# Designing a minibinder against Tindallia PilT

The binder covers a compact surface on the twitching motility protein PilT from Tindallia, where a short helix runs into a loop beside a strand. The patch mixes hydrophobic side chains, charged groups and exposed backbone.

Target sequence: MIKLIVGKKGSGKTKAMVGMSNEAVKKTKGHVVFIDVDQSRMFQVDYRARFMHLSEYNIENENEFFGFLCGVVASNYDIDHIFIDGLMQVSKSDLEDMGRFFDRLDKLEKKFNITFVIGISWEEDEIPEFLHRYKIDKLP

Starting minibinder, 69 residues: PSPGDEAEIERLWDKIEALFPEARRGGTPPADIAAQARQVLDEVRRVPPSPRSQEAIEVLQRFIAQLEE

Predicted structure:
Amino acid sequence: MIKLIVGKKGSGKTKAMVGMSNEAVKKTKGHVVFIDVDQSRMFQVDYRARFMHLSEYNIENENEFFGFLCGVVASNYDIDHIFIDGLMQVSKSDLEDMGRFFDRLDKLEKKFNITFVIGISWEEDEIPEFLHRYKIDKLP
Amino acid sequence: PSPGDEAEIERLWDKIEALFPEARRGGTPPADIAAQARQVLDEVRRVPPSPRSQEAIEVLQRFIAQLEE
Repeated sequence: MIKLIVGKKGSGKTKAMVGMSNEAVKKTKGHVVFIDVDQSRMFQVDYRARFMHLSEYNIENENEFFGFLCGVVASNYDIDHIFIDGLMQVSKSDLEDMGRFFDRLDKLEKKFNITFVIGISWEEDEIPEFLHRYKIDKLP
Repeated sequence: PSPGDEAEIERLWDKIEALFPEARRGGTPPADIAAQARQVLDEVRRVPPSPRSQEAIEVLQRFIAQLEE
């Protein structure tokens, strides 16, 4: 499953994602990965989740980020949840131009049966139509 | 708070920041990490209260609870 949490900066996306990640570590038998551009989130994310501070890896765009995700998944076959906060800070493209990224993500999700939860800093009324195939939680 | 108190709380935050990667690496039993976290919590409680010391208390208490689940 791919789930989107959409809202403007400061809307509570990170708080919601941290809460969902911390519930997932209590319920899952597999591994939970939390990827963020902000290192300070490591104190809020449960220690049982793998926290990855994305800025350590000099990833400059969404294509490089997808390659990073493939590496994460390839290194650990027991991952069942990946939380991604800060995707729009890494991307060089606006959301409406990211169709290829999400098409590739669909294939990764289906092949490895991974739940992706993605925080997106965007106007909730302007979500591109190609994303409507996903479960979307809109924050105020 | 005095300059000495501020320096002490920042040294204690350095200890907190080291415990999280150690817990995540999985080589140290959670109970041993919880014991270390409790020692740091005791030290933080001896520093005069501040926003930084209160944040440290809250972080450590949540962390210990997770380690003991």

The target's M42, F43 and Q44 lie in the helix, V45 to A49 form the loop, and F51 belongs to the strand. From the binder's helix 1, W13, I16, E17 and F20 gather around target F43, A23 meets target Y47, and R24 reaches the loop backbone. From its helix 3, V59 touches target F43, while F63, Q66 and L67 lie against target Y47. The binder's terminal E69 pairs with target R48.

All structures and binding outcomes here are computed, not measured. Each step makes replacements in the parent, meaning the best binder so far, and is compared with it.

## The binder's helices 1 and 3

Step 1. Does the variant with E17A and F63L gain or lose predicted affinity compared with the parent?

Result: It gains predicted affinity and becomes the parent. In helix 1, E17 lies against target M42 and F43, whereas alanine touches only F43. In helix 3, leucine takes over phenylalanine's contact with target Y47. Removing a charge from a hydrophobic patch may help, as may leucine's fit, but the effects are not separated.

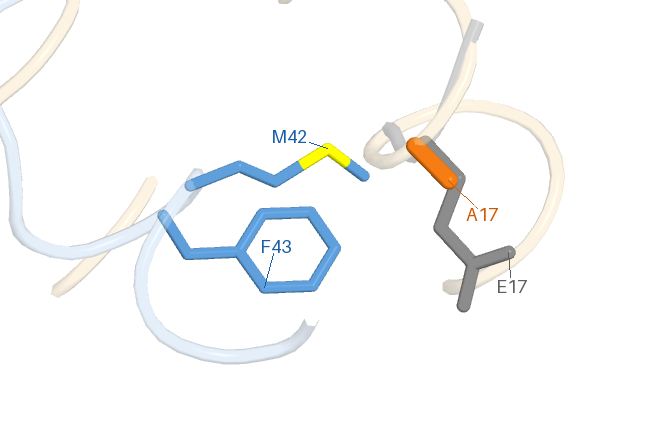
E17A beside target M42 and F43, with the old side chain gray, the new one orange and target residues blue. Each close-up shows one of several predicted models, with close polar atoms joined by dashes; a bond that most other predictions lack is treated as absent in the text.

Step 2. What is the verdict on E8R and A65R?

Result: Neutral. Predicted binding is about the same, and the parent stays. Position 8 in helix 1 and position 65 in helix 3 make no lasting target contact before or after. A salt bridge that the parent's E69 makes with target K26 disappears, suggesting that this pairing is dispensable.

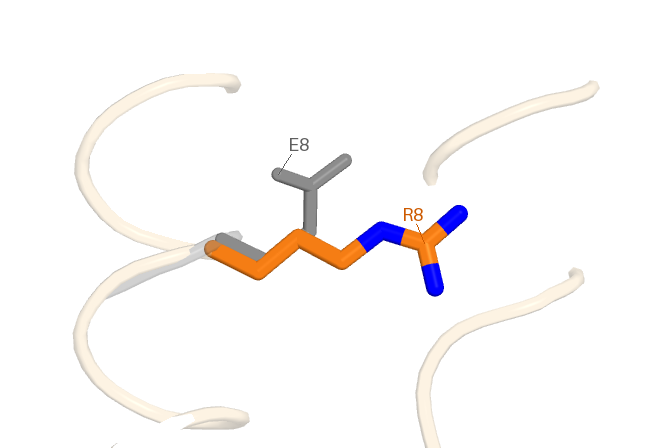
E8R, with no target residue near enough to be drawn.

## The target loop from V45 to A49

Step 3. A23G, R24Y and Q66N: keep or toss?

Result: Toss. Predicted binding is far worse, with no reliable placement of the binder. The parent's R24 hydrogen-bonds to the backbone of target M42, V45 and A49 while resting against M42, Y47 and F51. Tyrosine cannot match arginine's spread of hydrogen-bond donors. Glycine also removes the methyl group facing target Y47, and asparagine shortens the reach toward target D46 and Y47, so all three may contribute.

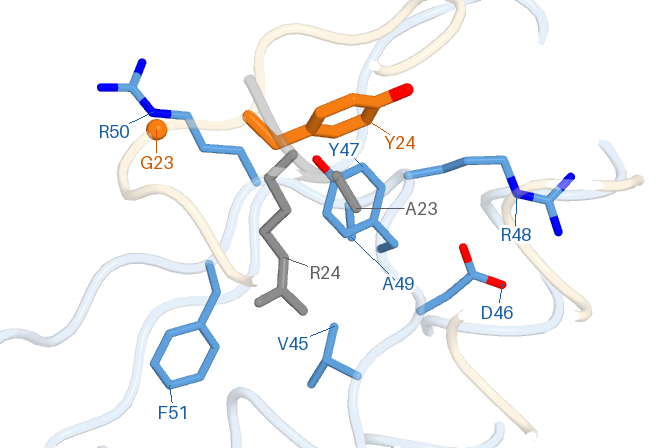
R24Y and A23G with target residues V45 to F51.

Step 4. Is the variant with I16V, Q66L and E69I expected to be a stronger binder, a weaker binder, or no different?

Result: A much weaker binder in the prediction, with its position on the target uncertain. Valine trims the side chain lying on target F43. Leucine removes a polar amide beside target D46, and isoleucine cannot form E69's salt bridges with target K26 and R48. Any of these could matter.

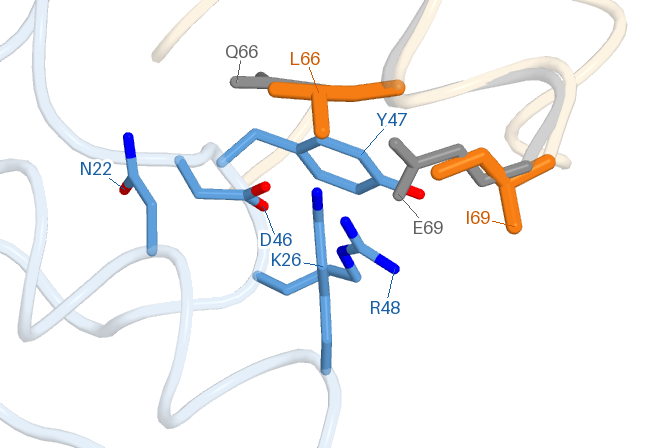
Q66L and E69I laid onto the parent's pose, near target K26, D46, Y47 and R48.

Step 5. Should A17K, R24K and R62Q be prioritized when choosing binders to make?

Result: No. Predicted binding falls steeply. K24 hydrogen-bonds to the backbone of target R48 and A49, but loses arginine's bonds to M42 and V45 and its hydrophobic contacts. The binder's I16 also leaves target F43, and its F20 leaves target M42. K17 still touches target F43, and Q62 in helix 3 gains a bond to the backbone of target Q44, without rescuing the design. Positive charge alone seems insufficient at position 24.

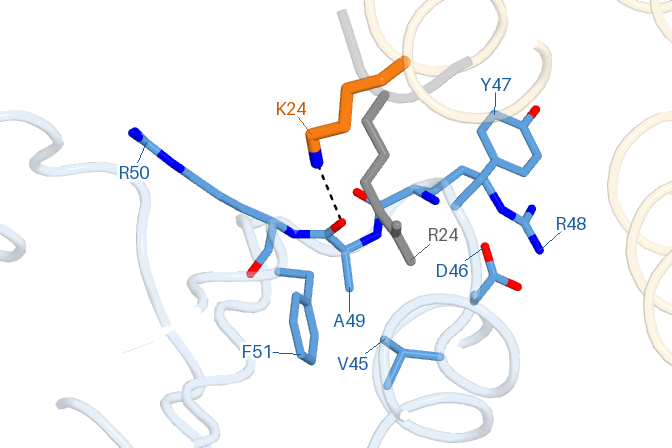
R24K with target residues V45 to F51.

Step 6. Is affinity expected to rise or fall with R24K, Q66E and E69Q?

Result: Predicted affinity falls sharply, and no dependable binding arrangement emerges. Lysine again lacks arginine's flat, branched tip. Glutamate at 66 would put a negative charge beside target D46, while glutamine at 69 gives up the charge that pairs with target K26 and R48.

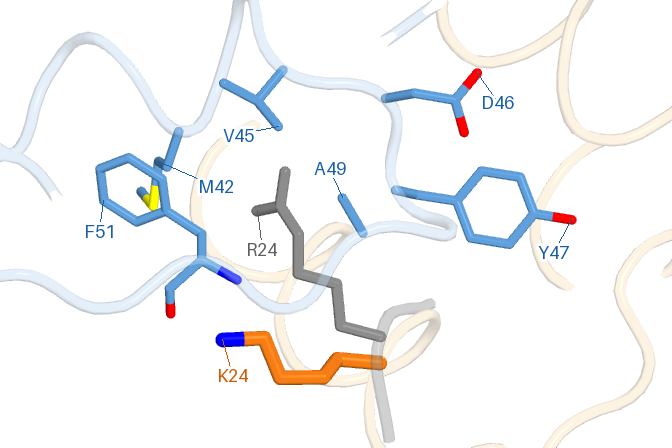
R24K laid onto the parent's pose, among target M42, V45, D46, Y47, A49 and F51.

Step 7. What is the verdict on I16V, A23N and R24M?

Result: Strongly unfavorable for predicted binding, leaving the docking unresolved. Methionine resembles arginine's hydrocarbon stem but offers the target backbone no side-chain donors. Asparagine brings a larger, polar group to target Y47, and valine offers target F43 less surface. The blame cannot be divided among them.

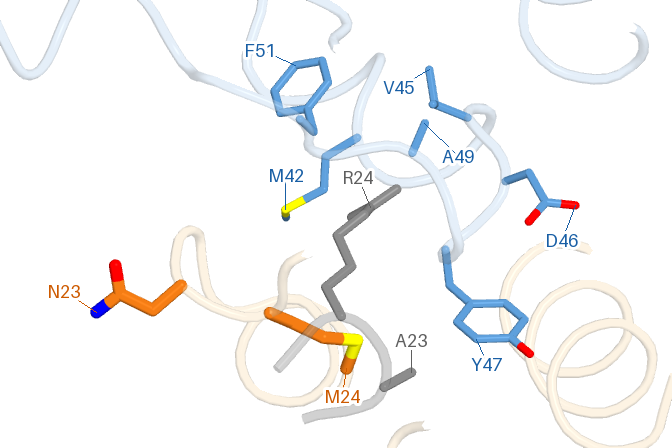
R24M and A23N near target M42, V45, D46, Y47, A49 and F51.

## Target Y47 and the rim of the site

Step 8. Keep or toss the combination of G4A, L63F and E69Q?

Result: Toss. Predicted binding worsens. Position 4 in helix 1 stays clear of the target, and the restored F63 contacts target Y47 as leucine does. Q69 trades the salt bridges with target K26 and R48 for a hydrogen bond to R48, though it also removes a like charge near target D46. Weaker charge pairing or a poorer fit at 63 could explain the loss.

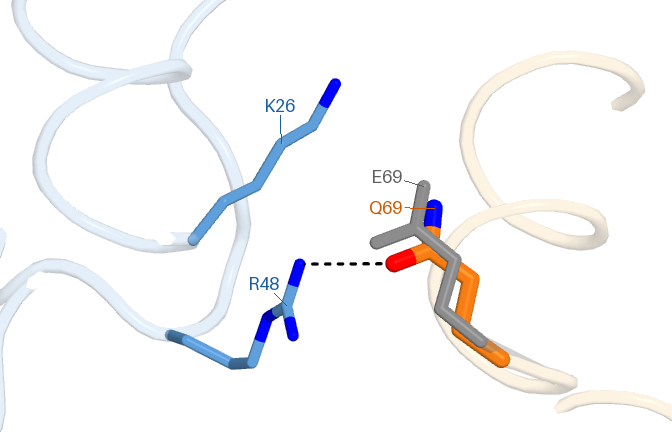
E69Q with target K26 and R48.

Step 9. Where does the variant with A23T and V59I belong: stronger, weaker or unchanged?

Result: Far weaker, as modelled, with no trustworthy bound structure. Both replacements enlarge side chains already touching target rings: A23 on Y47 and V59 on F43. Crowding is a plausible cause, and threonine is also less suited to a helix than alanine.

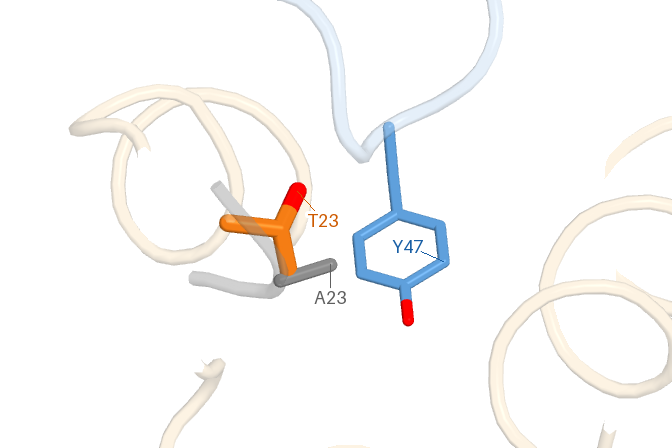
A23T beside target Y47.

Step 10. Do P30A and R62L deserve priority?

Result: No. Predicted binding declines. P30 in helix 2 only grazes target Y47, and alanine loses that touch. L62, like R62, just brushes target F43 and Q44. Such small contact changes do not readily explain the decline.

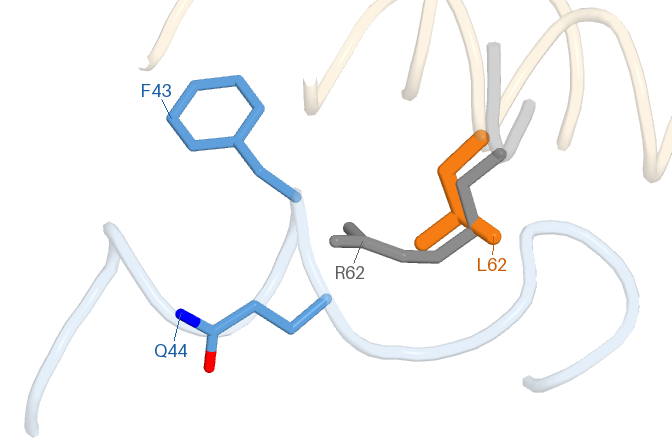
R62L near target F43 and Q44.

Step 11. Does the variant with R24T and L63V gain or lose predicted affinity?

Result: It loses a great deal of predicted affinity, and its placement is uncertain. Threonine is probably too short to span the target backbone groups that R24 reaches, while valine has less reach than leucine toward target Y47. Both also branch close to the backbone, which helices tend to disfavor.

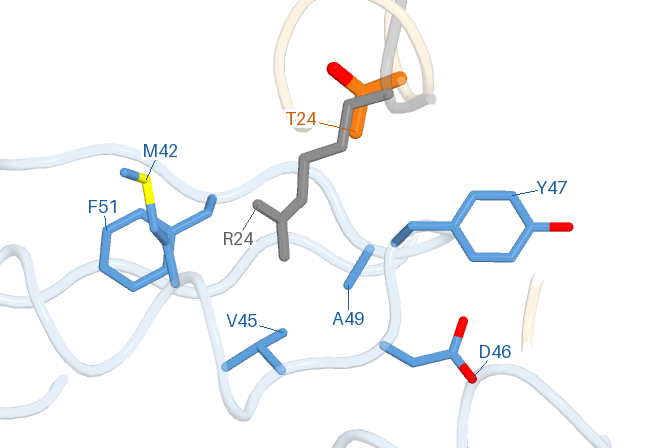
R24T among target M42, V45, D46, Y47, A49 and F51.

## Around target M42, F43 and D46

Step 12. What is the verdict on P21H, Q36R and Q54D?

Result: Highly favorable. Predicted binding improves greatly, and this variant becomes the parent. P21 in helix 1 has no lasting target contact, whereas histidine lies against target M42. Positions 36 in helix 2 and 54 in helix 3 remain off the interface. The added cover for methionine is the most visible explanation, and removing proline may ease the helix, but H21 is not tested alone. In this design the binder's Q66 also hydrogen-bonds to target D46.

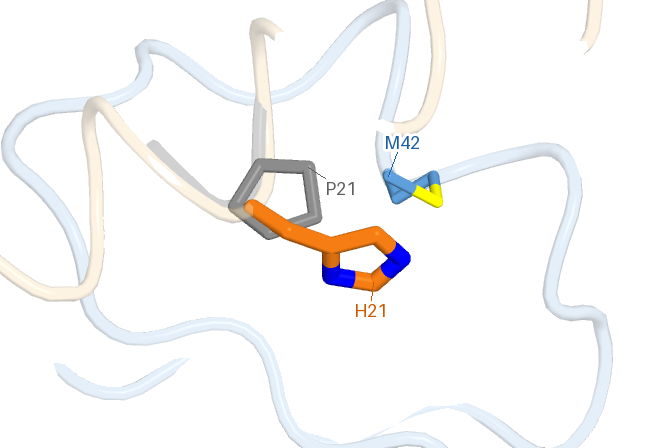
P21H beside target M42.

Step 13. F20G, Q66F and E69V: keep or toss?

Result: Toss. Predicted binding deteriorates greatly, and the complex cannot be modelled with confidence. Glycine removes the ring covering target M42 and F43. Phenylalanine cannot supply Q66's hydrogen bond to target D46, and valine cannot pair with target R48.

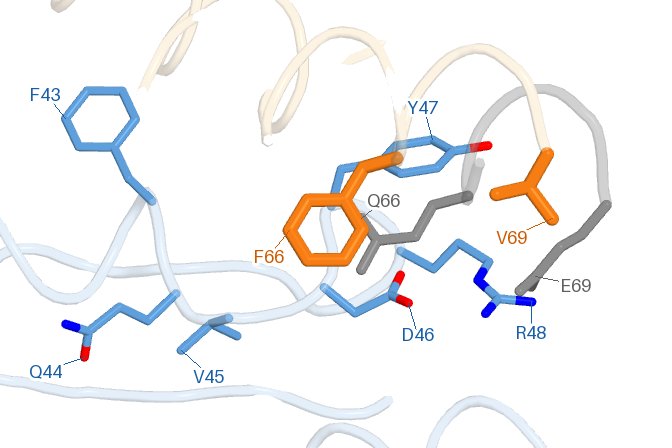
Q66F and E69V with target residues F43 to R48.

Step 14. Do I16F and Q66Y make a stronger, weaker or unchanged binder in the prediction?

Result: A far weaker one, with no settled position on the target. Both introduce bulky rings, one where I16 meets target F43 and the other where Q66 meets target D46 and Y47. Tyrosine can hydrogen-bond, but its hydroxyl lies farther out than glutamine's amide. Poor fit at either site is plausible.

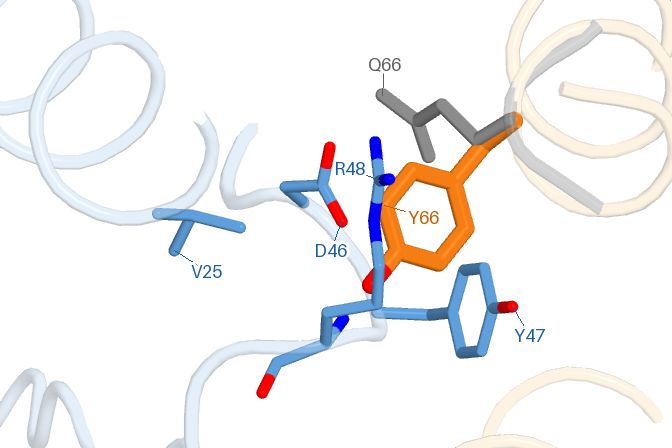
Q66Y laid onto the parent's pose, near target V25, D46, Y47 and R48.

Step 15. Should F20Y and R24M be prioritized?

Result: No. Predicted binding falls. Y20 keeps the contacts with target M42 and F43, reaches Y47 and hydrogen-bonds to the F43 backbone. M24 preserves arginine's contacts with target M42, Y47 and F51 but loses its backbone hydrogen bonds, which probably outweighs tyrosine's additions. The loss is milder than in step 7, so R24M does not always dislodge the modelled binder.

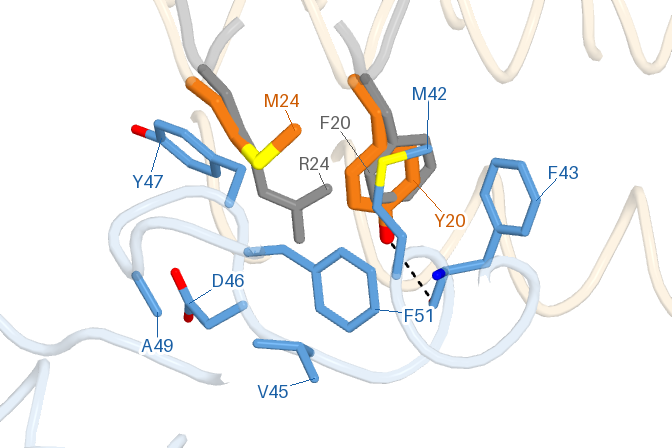
R24M and F20Y with target M42, F43, V45, D46, Y47, A49 and F51.

Step 16. Is the variant with I16H and F20W expected to gain or lose affinity?

Result: It loses predicted affinity by a wide margin. H16 still touches target F43, but is more polar than isoleucine. W20 keeps F43 and reaches target Y47 while giving up M42. The binder's R24 and Q66 gain hydrogen bonds to the backbone of target D46 and Y47, respectively, yet these apparently cannot offset a poorer hydrophobic fit.

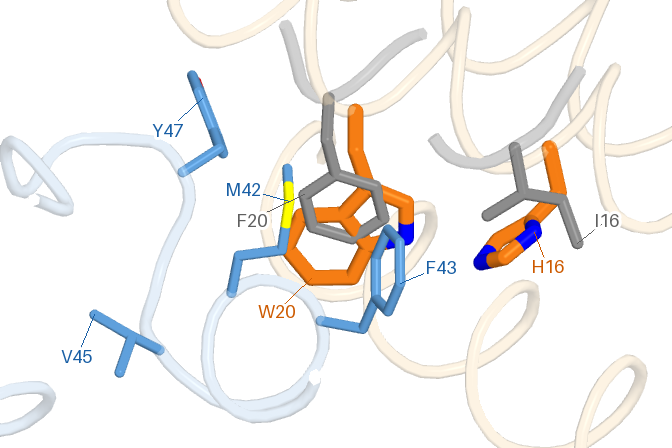
F20W and I16H with target M42, F43, V45 and Y47.

## The whole interface

The best design comes from step 12 and carries E17A, F63L, P21H, Q36R and Q54D. It is predicted to bind far better than the starting design, with a confidently modelled interface.

Final sequence: PSPGDEAEIERLWDKIAALFHEARRGGTPPADIAARARQVLDEVRRVPPSPRSDEAIEVLQRLIAQLEE

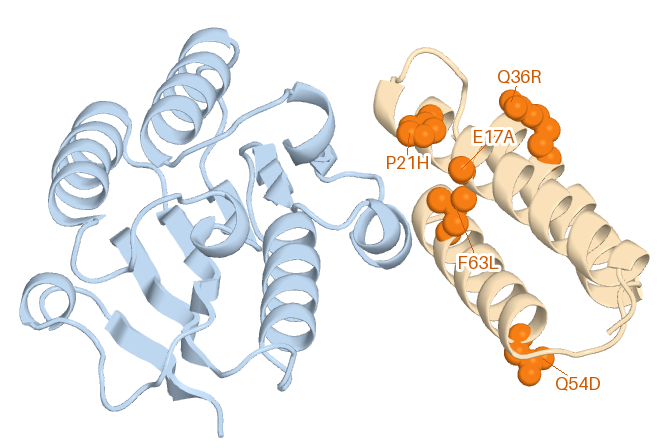
The final complex, with the target pale blue, the binder pale orange and side chains that differ from the start as orange spheres.

The predictions favor arginine at binder position 24, where it combines hydrogen bonds to the target backbone with contacts to target M42, Y47 and F51. Every variant lacking it fares worse, although each carries other replacements too.

They also favor closely fitted, mostly hydrophobic cover for the target's exposed side chains. Binder W13, I16, A17, F20 and V59 surround target F43, binder F20 and H21 cover target M42, and a small A23 joins L63 and L67 against target Y47. At the polar edge, the favored design uses Q66 to hydrogen-bond to target D46, R62 to reach the F43 backbone, and a negative E69 to pair with target R48.

The predictions argue against combinations that resize positions 16, 20, 23 or 59, replace the glutamine at 66, or neutralize 69. Extra hydrogen bonds elsewhere do not appear to repay a disturbed fit around target M42 and F43 or a lost grip on the target's loop backbone.